The target was an acyl-CoA thioesterase from the Bacteroidota/Chlorobiota group.

Target sequence: MLKHVSKVRVRYADTDQMKVVYHGRYFEYFEQARGDMLRGLGLPYAEIERQGVLIVVIEAFAKYKKSLTYDDLLEIETTVREAPVAKIRIEYRVFREGDPDPFVEGYTVHSFLNAATGRPTRAPAQLIQLIEEALNVPGQRRA

Starting nanobody, numbered sequentially rather than by an antibody scheme: DVQLVESGGGLVQPGGSLRLSCAASESISSNNAMAWYRQGPGEQRELVAVILADGNPLYADSVKGRFTISRDNAKNMVYLLMSNLRPEDTAVYYCNRLSGKPWGQGTQVTVSS

Computed backbone of the complex, before any changes:
């Protein structure tokens, strides 16, 4: 599987009246993490868009296990288990630095659109190739 | 034009260490995931380690805990620190961007048993 870790510092503005991260902010953290992963592969969102493909979220899910608060340093683990064809499923685990247990878990599912027509299309060939090779690191197993 | 230069190989005793270096052109390494591969005698080339543009690494199980991949983006350099070397690690080692072509000449690592 392909894994990536992003680091995010919880800002004061991310918290709610309960003094914890507002539950909706986690989808923004997921977006940052998958963007960092694509950039790490050498294929950032901007490059995919320049190639004429849009990536749109069609499903999003988060399970809130423990609360995070202002100034926590988060480690957001992004996991891709399969190379995309028409869709890509991305999984997320949110940790507080130094804590081995996840605080939030979730996933997003994305489809690919042709930017000129707005119609469904396949994942970019370069994205498929990069993910497929990363998934084939010897001894790595899909979970 | 030579765009990939691997170096740092040599003959080493079992249990020893080596540090491989990869000088890659900016067009190959900049903003790309980089990787080390190896090819043993009579074997196919296999992926050993990957380092993403931001420094996130991936390792083959056979080298996890013994090898460390790193990069210096300012110098377009990729490194492989190999520790606790075994005869099975004997191979020609190559670097490239993930899914990249063409290949450099590689650097020979020989672990004498």
């Amino acid at each position: 599987m392909l894994k990536h870790v992003s680091k995010v510092r919880v800002r004061y503005a991310d918290t709610d009246q309960m003094k914890v991260v507002y539950h909706g902010r986690y989808f923004e953290y997921f977006e940052q993490a998958r963007g960092d992963m694509l950039r790490g592969l050498g294929l950032p969102y901007a490059e995919i868009e320049r190639q004429g493909v849009l990536i749109v979220v069609i499903e999003a899910f988060a399970k809130y296990k423990k609360s995070l608060t202002y100034d926590d340093l988060l480690e957001i683990e992004t996991t891709v288990r399969e190379a995309p064809v028409a869709k890509i499923r991305i999984e997320y685990r949110v940790f507080r630095e130094g804590d081995p247990d996840p605080f939030v878990e979730g996933y997003t599912v994305h489809s690919f659109l042709n930017a000129a027509t707005g119609r469904p299309t396949r994942a970019p060939a370069q994205l498929i190739q990069l993910i497929e090779e990363a998934l084939n690191v010897p001894g790595q197993r899909r979970a | 034009d030579v765009q990939l230069v691997e170096s740092g190989g040599g003959l080493v005793q079992p249990g020893g260490s080596l540090r491989l270096s990869c000088a890659a052109s900016e067009s190959i390494s900049s903003n790309n995931a980089m990787a080390w591969y190896r090819q043993g005698p009579g074997e196919q080339r296999e992926l050993v380690a990957v380092i993403l543009a931001d420094g996130n690494p991936l390792y083959a199980d056979s080298v996890k805990g013994r090898f460390t991949i790193s990069r210096d983006n300012a110098k377009n350099m990729v490194y492989l620190l190999m520790s606790n070397l075994r005869p099975e690690d004997t191979a020609v080692y190559y670097c490239n961007r993930l899914s990249g072509k063409p290949w450099g000449q590689g650097t020979q690592v020989t672990v004498s048993s």

All structures and effects on binding described here were computed, not measured.

The first mutation was L52I, in the binder's CDR2, where the leucine lay against target residues H4, G40 and L41. The mutant was predicted to bind far less avidly than the starting design, which remained the incumbent. It could not be placed on the target with any confidence. Isoleucine is as large and as hydrophobic as leucine but branches at the β-carbon, next to the backbone, so the problem was probably one of shape.

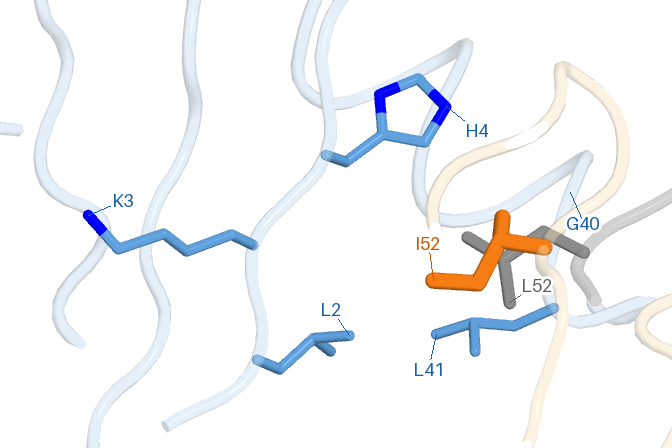
Binder mutation L52I near target H4, G40 and L41, with the old side chain in gray, the new one in orange and target residues in blue. Throughout, dashed lines are the polar contacts of just the one model drawn; the text follows the consensus of the predictions, so the two can differ.

S99A removed a hydroxyl from CDR3. The serine had rested against target Q129 and hydrogen-bonded to E133 through both its side chain and its backbone. With this mutation the modelled complex was more stable, and the mutant became the incumbent. A99 made neither hydrogen bond but sat against both Q129 and E133, while binder L98 gained a contact with target A134. Polar groups must give up water to pair with each other, and here a methyl group against the target helix may have been the better bargain.

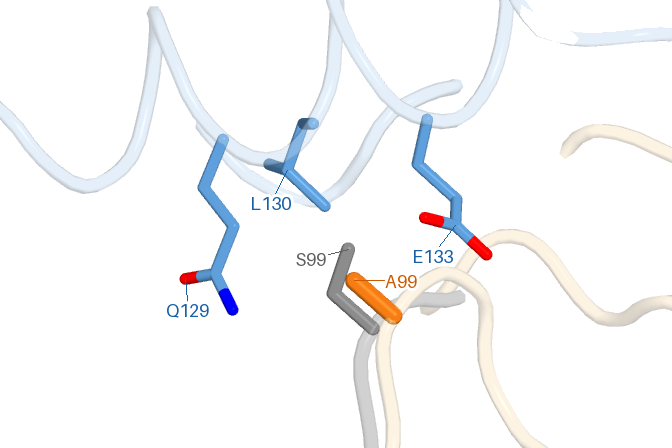
S99A beside target Q129, L130 and E133.

A53V enlarged a CDR2 residue that touched target G40 and shared a backbone-to-backbone hydrogen bond with it. In the prediction, this was a regression from the incumbent, and it was dropped. Valine kept both interactions, although binder L98 lost touch with target A134. The local contacts did not explain the result, but a β-branched side chain may have been awkward where the two backbones met.

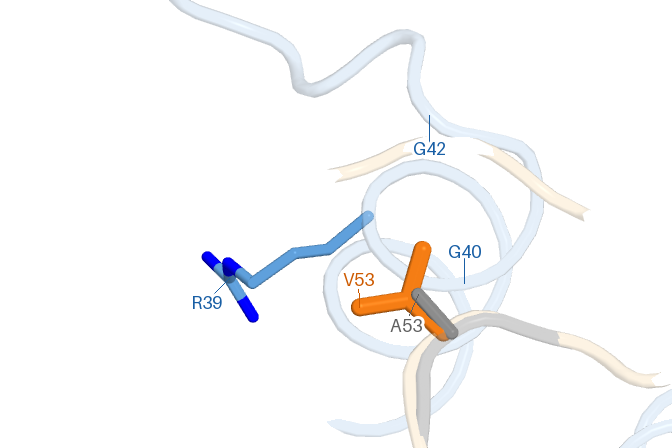
A53V with target R39, G40 and G42.

L98V shortened the CDR3 leucine that nestled among target L130, E133 and A134. Binding was computed to be much weaker, and leucine was retained. No reliable arrangement of the complex emerged. Valine is a carbon shorter and branches earlier, so it probably could not reach the hydrophobic surface that leucine had covered on this helix.

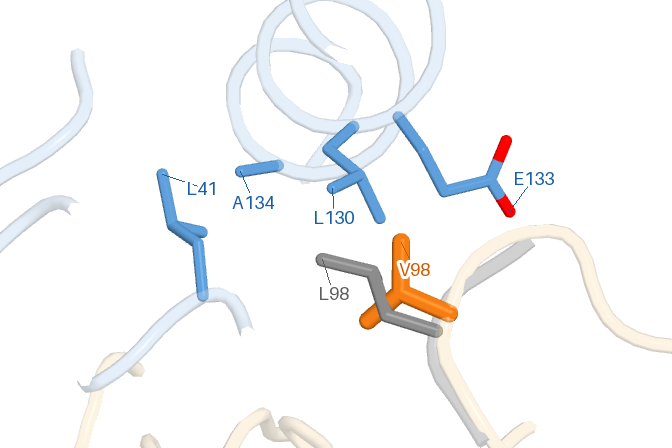
L98V laid onto the earlier design's pose, with target L41, L130, E133 and A134.

P57T replaced a CDR2 proline that had no consistent contact with the target. Predicted affinity stayed about the same, and the incumbent stood. Threonine made no lasting contact either, and the one between binder L98 and target A134 disappeared at little apparent cost. The loop did not seem to depend on the rigidity of this proline.

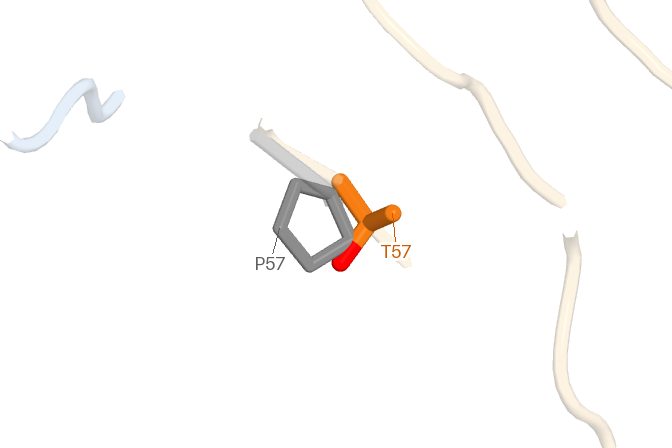
P57T, with no target residue near enough to be drawn.

L52M altered the CDR2 leucine that, in the incumbent, touched target H4 and G40. The binder's predicted grip tightened, and this mutant, carrying both S99A and L52M, became the incumbent. Methionine met the same two residues, and binder L98 no longer reached target A134, so added contacts did not account for the gain. An unbranched, flexible side chain may have settled between the target's strand and helix more easily than leucine, which would also fit the poor result with isoleucine.

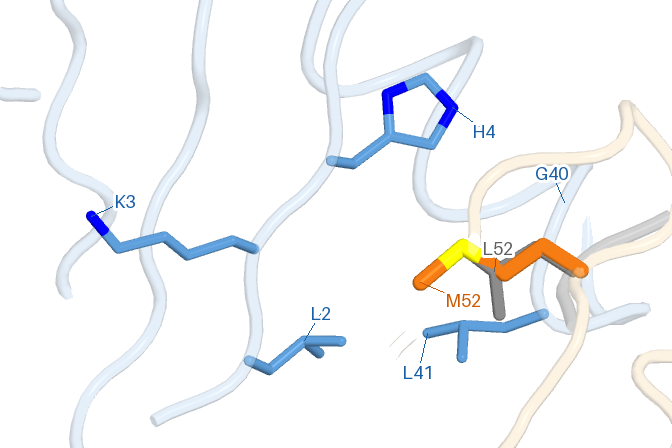
L52M among target L2, K3, H4, G40 and L41.

K101R exchanged one positive side chain for another at a CDR3 position that did not regularly meet the target. The mutant was expected to bind about as well as the incumbent and was not carried forward. Arginine also stayed clear of the interface, though binder N56 picked up a contact with target V5. Conserving the charge away from the binding surface presumably changed little that mattered.

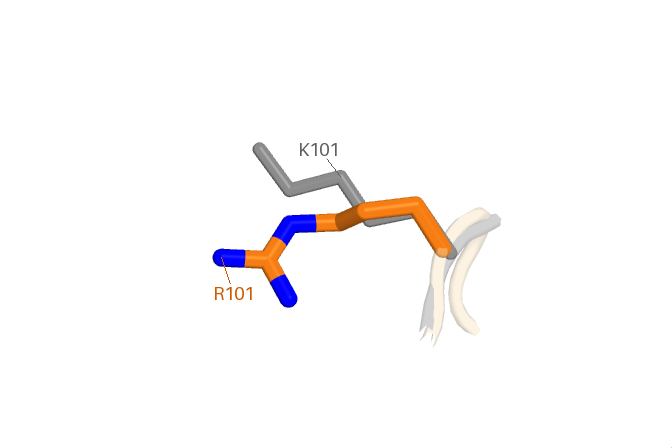
K101R, with no target residue in drawing range.

S30P put a proline into CDR1, replacing a serine with no sustained target contact. The complex was predicted to be far less stable, and the serine was kept. P30 did not engage the target, while its neighbour N31 formed a new backbone-to-backbone hydrogen bond with target G42. The contacts left the loss unexplained. Proline restricts the backbone and lacks an amide hydrogen, so it may have distorted the loop leading to binder A33, which had covered target L41 in the starting design.

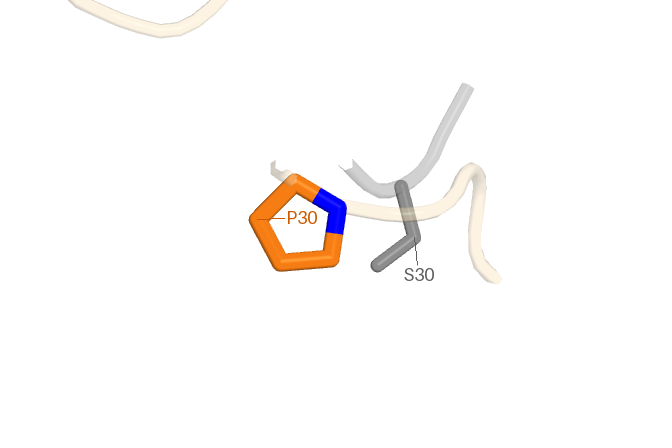
S30P, with no target residue close enough to show.

D54L substituted a hydrophobic side chain for the CDR2 aspartate that lay against target H4 and hydrogen-bonded to it. The prediction was a large regression, and the incumbent was unchanged. Leucine left H4 and touched target D36 instead. Elsewhere, binder N56 gained a hydrogen bond to H4 and M52 reached target L41, but these did not compensate. The likely cost was trading a carboxylate well matched to histidine for a nonpolar group beside an acidic residue.

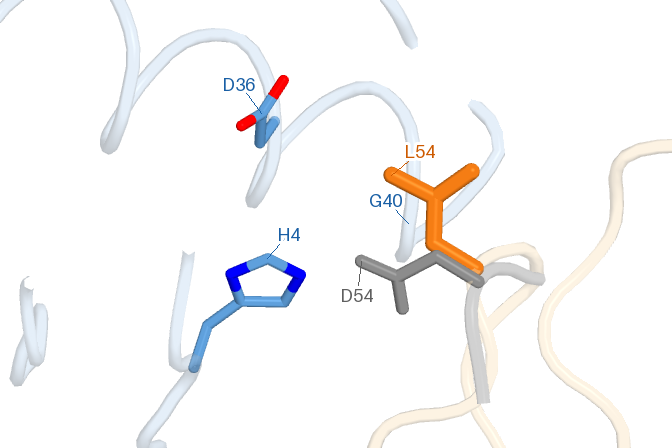
D54L with target H4, D36 and G40.

D54Y placed an aromatic ring at the same site, again removing the aspartate that paired with target H4. Computed binding was far weaker, and the aspartate stayed. Tyrosine leaned on target R39 and hydrogen-bonded to H4 through its own backbone. Binder N56 stopped resting against H4, while framework L47 gained a contact with target E133. Together with the leucine result, this suggested that H4 was best served by a short, charged side chain, for which a backbone bond was no substitute.

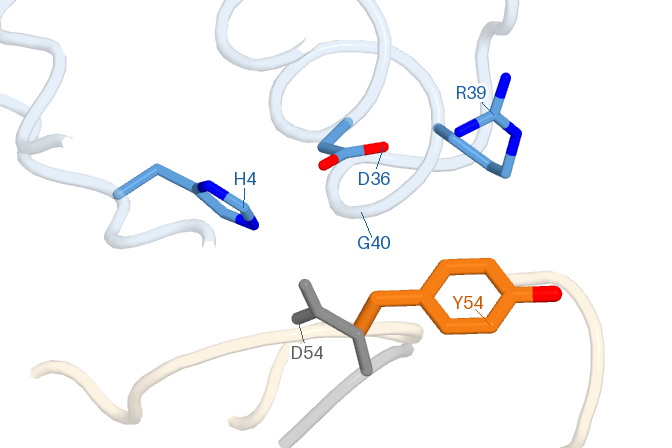
D54Y with target H4, D36, R39 and G40.

N56S shortened the CDR2 asparagine that lay along target H4 and hydrogen-bonded to the backbone of V5. Predicted affinity fell sharply, and the mutation was discarded. Serine only grazed the two residues. Although still polar, it was probably too short to bond to the target strand as the asparagine's amide had.

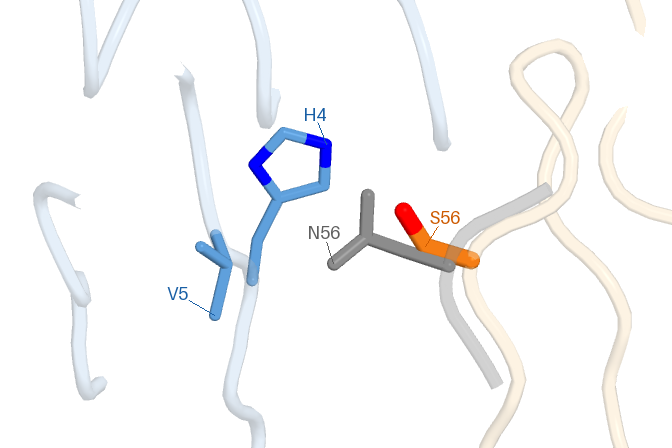
N56S beside target H4 and V5.

L98F introduced a ring into CDR3 where the incumbent's leucine touched target L130 and E133. The modelled grip loosened, and leucine was again retained. Phenylalanine kept those contacts and extended to target L41 and A134. Binder M52 also reached L41, and the backbone of A99 hydrogen-bonded to target Q129. The added contacts did not bring a better result, perhaps because the rigid ring fitted less comfortably between the helices. It was nevertheless less costly than valine had been, suggesting that extra bulk was easier to accommodate than lost reach.

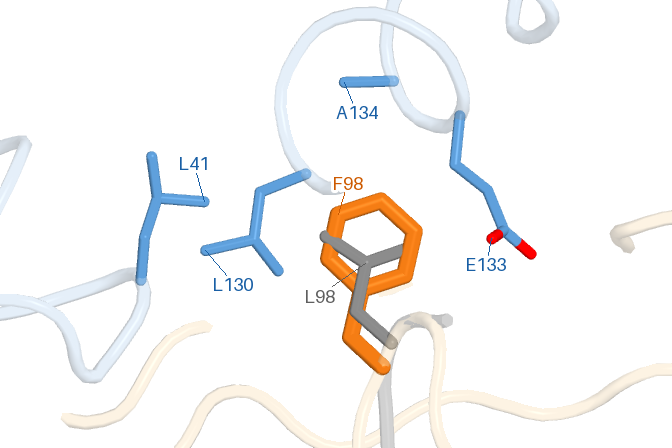
L98F among target L41, L130, E133 and A134.

A99S restored the original serine, now alongside M52, in place of the alanine that sat against target Q129 and E133. This mutant was expected to bind less avidly than the incumbent and was set aside. Serine touched Q129 and recovered both hydrogen bonds to E133, and binder N56 gained one to target H4. Alanine had thus come out ahead with either leucine or methionine at position 52, supporting the idea that polar bonds here did not repay the cost of shedding water.

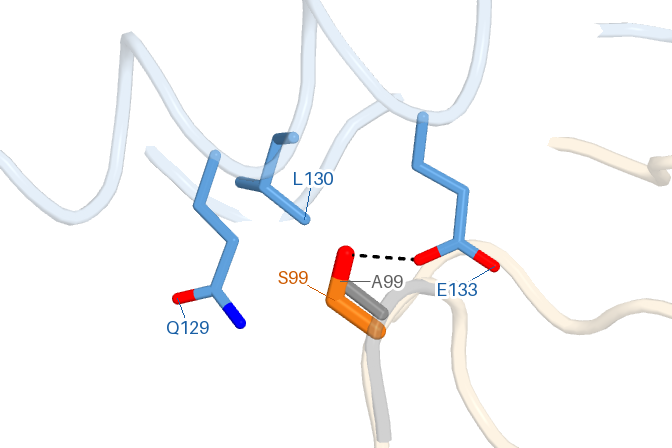
A99S beside target Q129, L130 and E133.

A53R gave a long, charged side chain to the CDR2 alanine that touched target G40 and bonded to it backbone to backbone. Modelled stability was about the same as before, so the incumbent was kept. Both interactions with G40 survived, and binder M52 gained a contact with target L41. Arginine found no additional partner and presumably extended into solvent. Its tolerance suggested that valine's difficulty had been branching near the backbone rather than size.

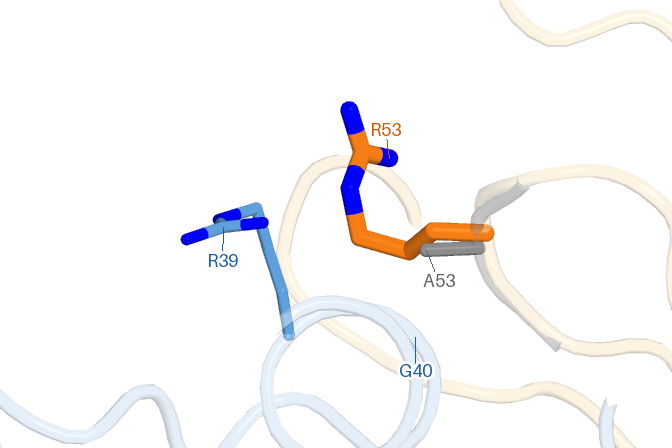
A53R with target R39 and G40.

A33G removed the CDR1 methyl group that lay against target L41. The prediction showed a large regression from the incumbent, and alanine was retained. The mutant had no dependable binding position. Glycine would both give up a hydrophobic contact and make the backbone more flexible, and either effect could have been responsible.

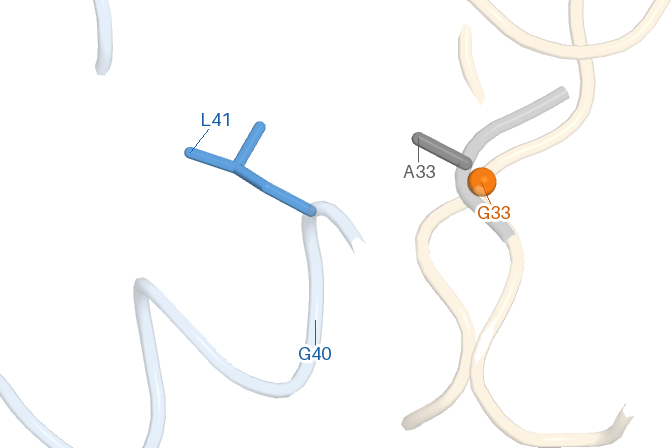
A33G near target G40 and L41.

A99E introduced a negative charge at the CDR3 alanine touching target Q129 and E133. Binding was computed to be much weaker, and the mutation was rejected. Glutamate still touched both residues but brought its carboxylate close to that of E133, making repulsion the likely cause. Gains elsewhere did not offset it: binder L47 met target E133, L58 met A134, and N56 hydrogen-bonded to H4.

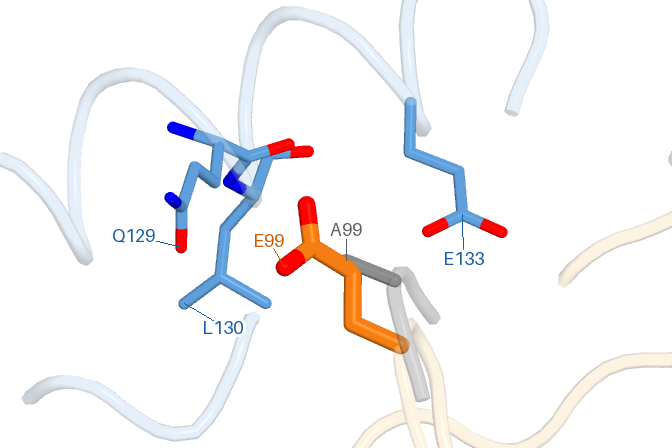
A99E beside target Q129, L130 and E133.

A99N put a neutral amide in place of the same alanine against target Q129 and E133. Predicted affinity went down, though less than with glutamate, and alanine stayed. Asparagine hydrogen-bonded to Q129 and, through its backbone, to E133. Binder L47 also reached target E133, and M52 reached L41. As with serine, the hydrogen bonds apparently offered less than a small nonpolar contact.

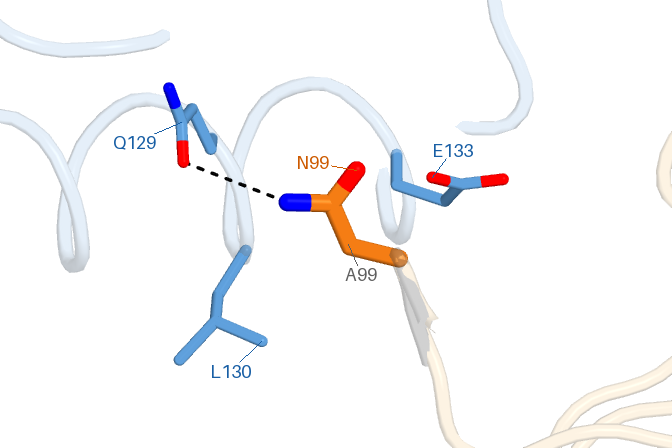
A99N beside target Q129, L130 and E133.

L58W enlarged the CDR2 leucine that rested on L2 and K3 of the target's N-terminal strand. The predicted grip was greatly loosened, and the incumbent stood. Tryptophan lost both contacts and merely brushed target M1. Its broad ring system was probably too large to lie where the leucine had.

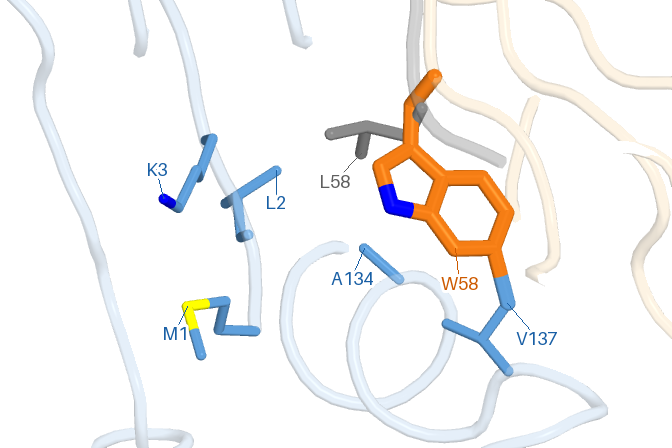
L58W with target M1, L2, K3, A134 and V137.

The best design overall carried S99A and L52M. It was predicted to bind far better than the starting nanobody, although confidence in its modelled interface was only moderate.

Final sequence: DVQLVESGGGLVQPGGSLRLSCAASESISSNNAMAWYRQGPGEQRELVAVIMADGNPLYADSVKGRFTISRDNAKNMVYLLMSNLRPEDTAVYYCNRLAGKPWGQGTQVTVSS

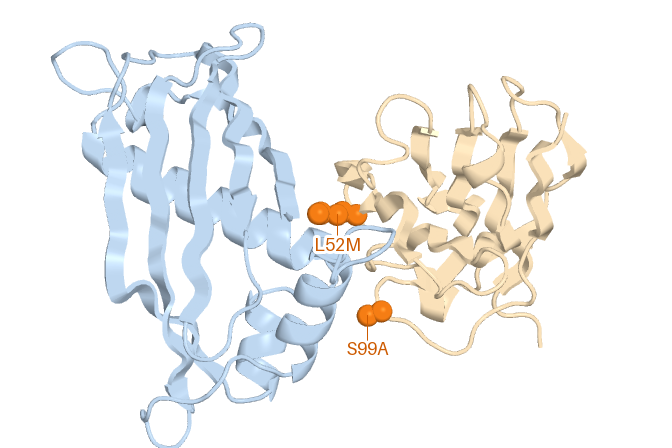
The whole final complex, with the target in pale blue, the binder in pale orange and the side chains that differ from the start as orange spheres.

Against the target's N-terminal strand, the predictions favored a closely fitted CDR2. Binder D54 supplied a carboxylate to target H4, N56 an amide long enough to reach the V5 backbone, and L58 a medium-sized hydrophobic group against L2 and K3. Flexible methionine was the best residue tried at binder position 52, between target H4 and G40. At target G40 and L41, the predictions favored the methyl group of binder A33 and, at position 53, a backbone hydrogen bond from a residue without β-branching.

On the target helix bearing Q129, L130 and E133, the preferred binder residues were leucine at 98 and small, nonpolar alanine at 99. In the binder's framework, Y37 hydrogen-bonded to target E133, and E46 and A60 touched P138, but none of the three was varied. Binder positions 57 and 101 tolerated the one substitution tried at each.

The predictions argued against β-branched residues at binder positions 52, 53 and 98, the aromatic rings tried at 54, 58 and 98, leucine at 54, shortening 33 or 56, and proline at 30. They also disfavored polar residues at 99, above all a negative charge beside target E133. Fit and chemical match appeared to matter more to this target than additional contacts or hydrogen bonds.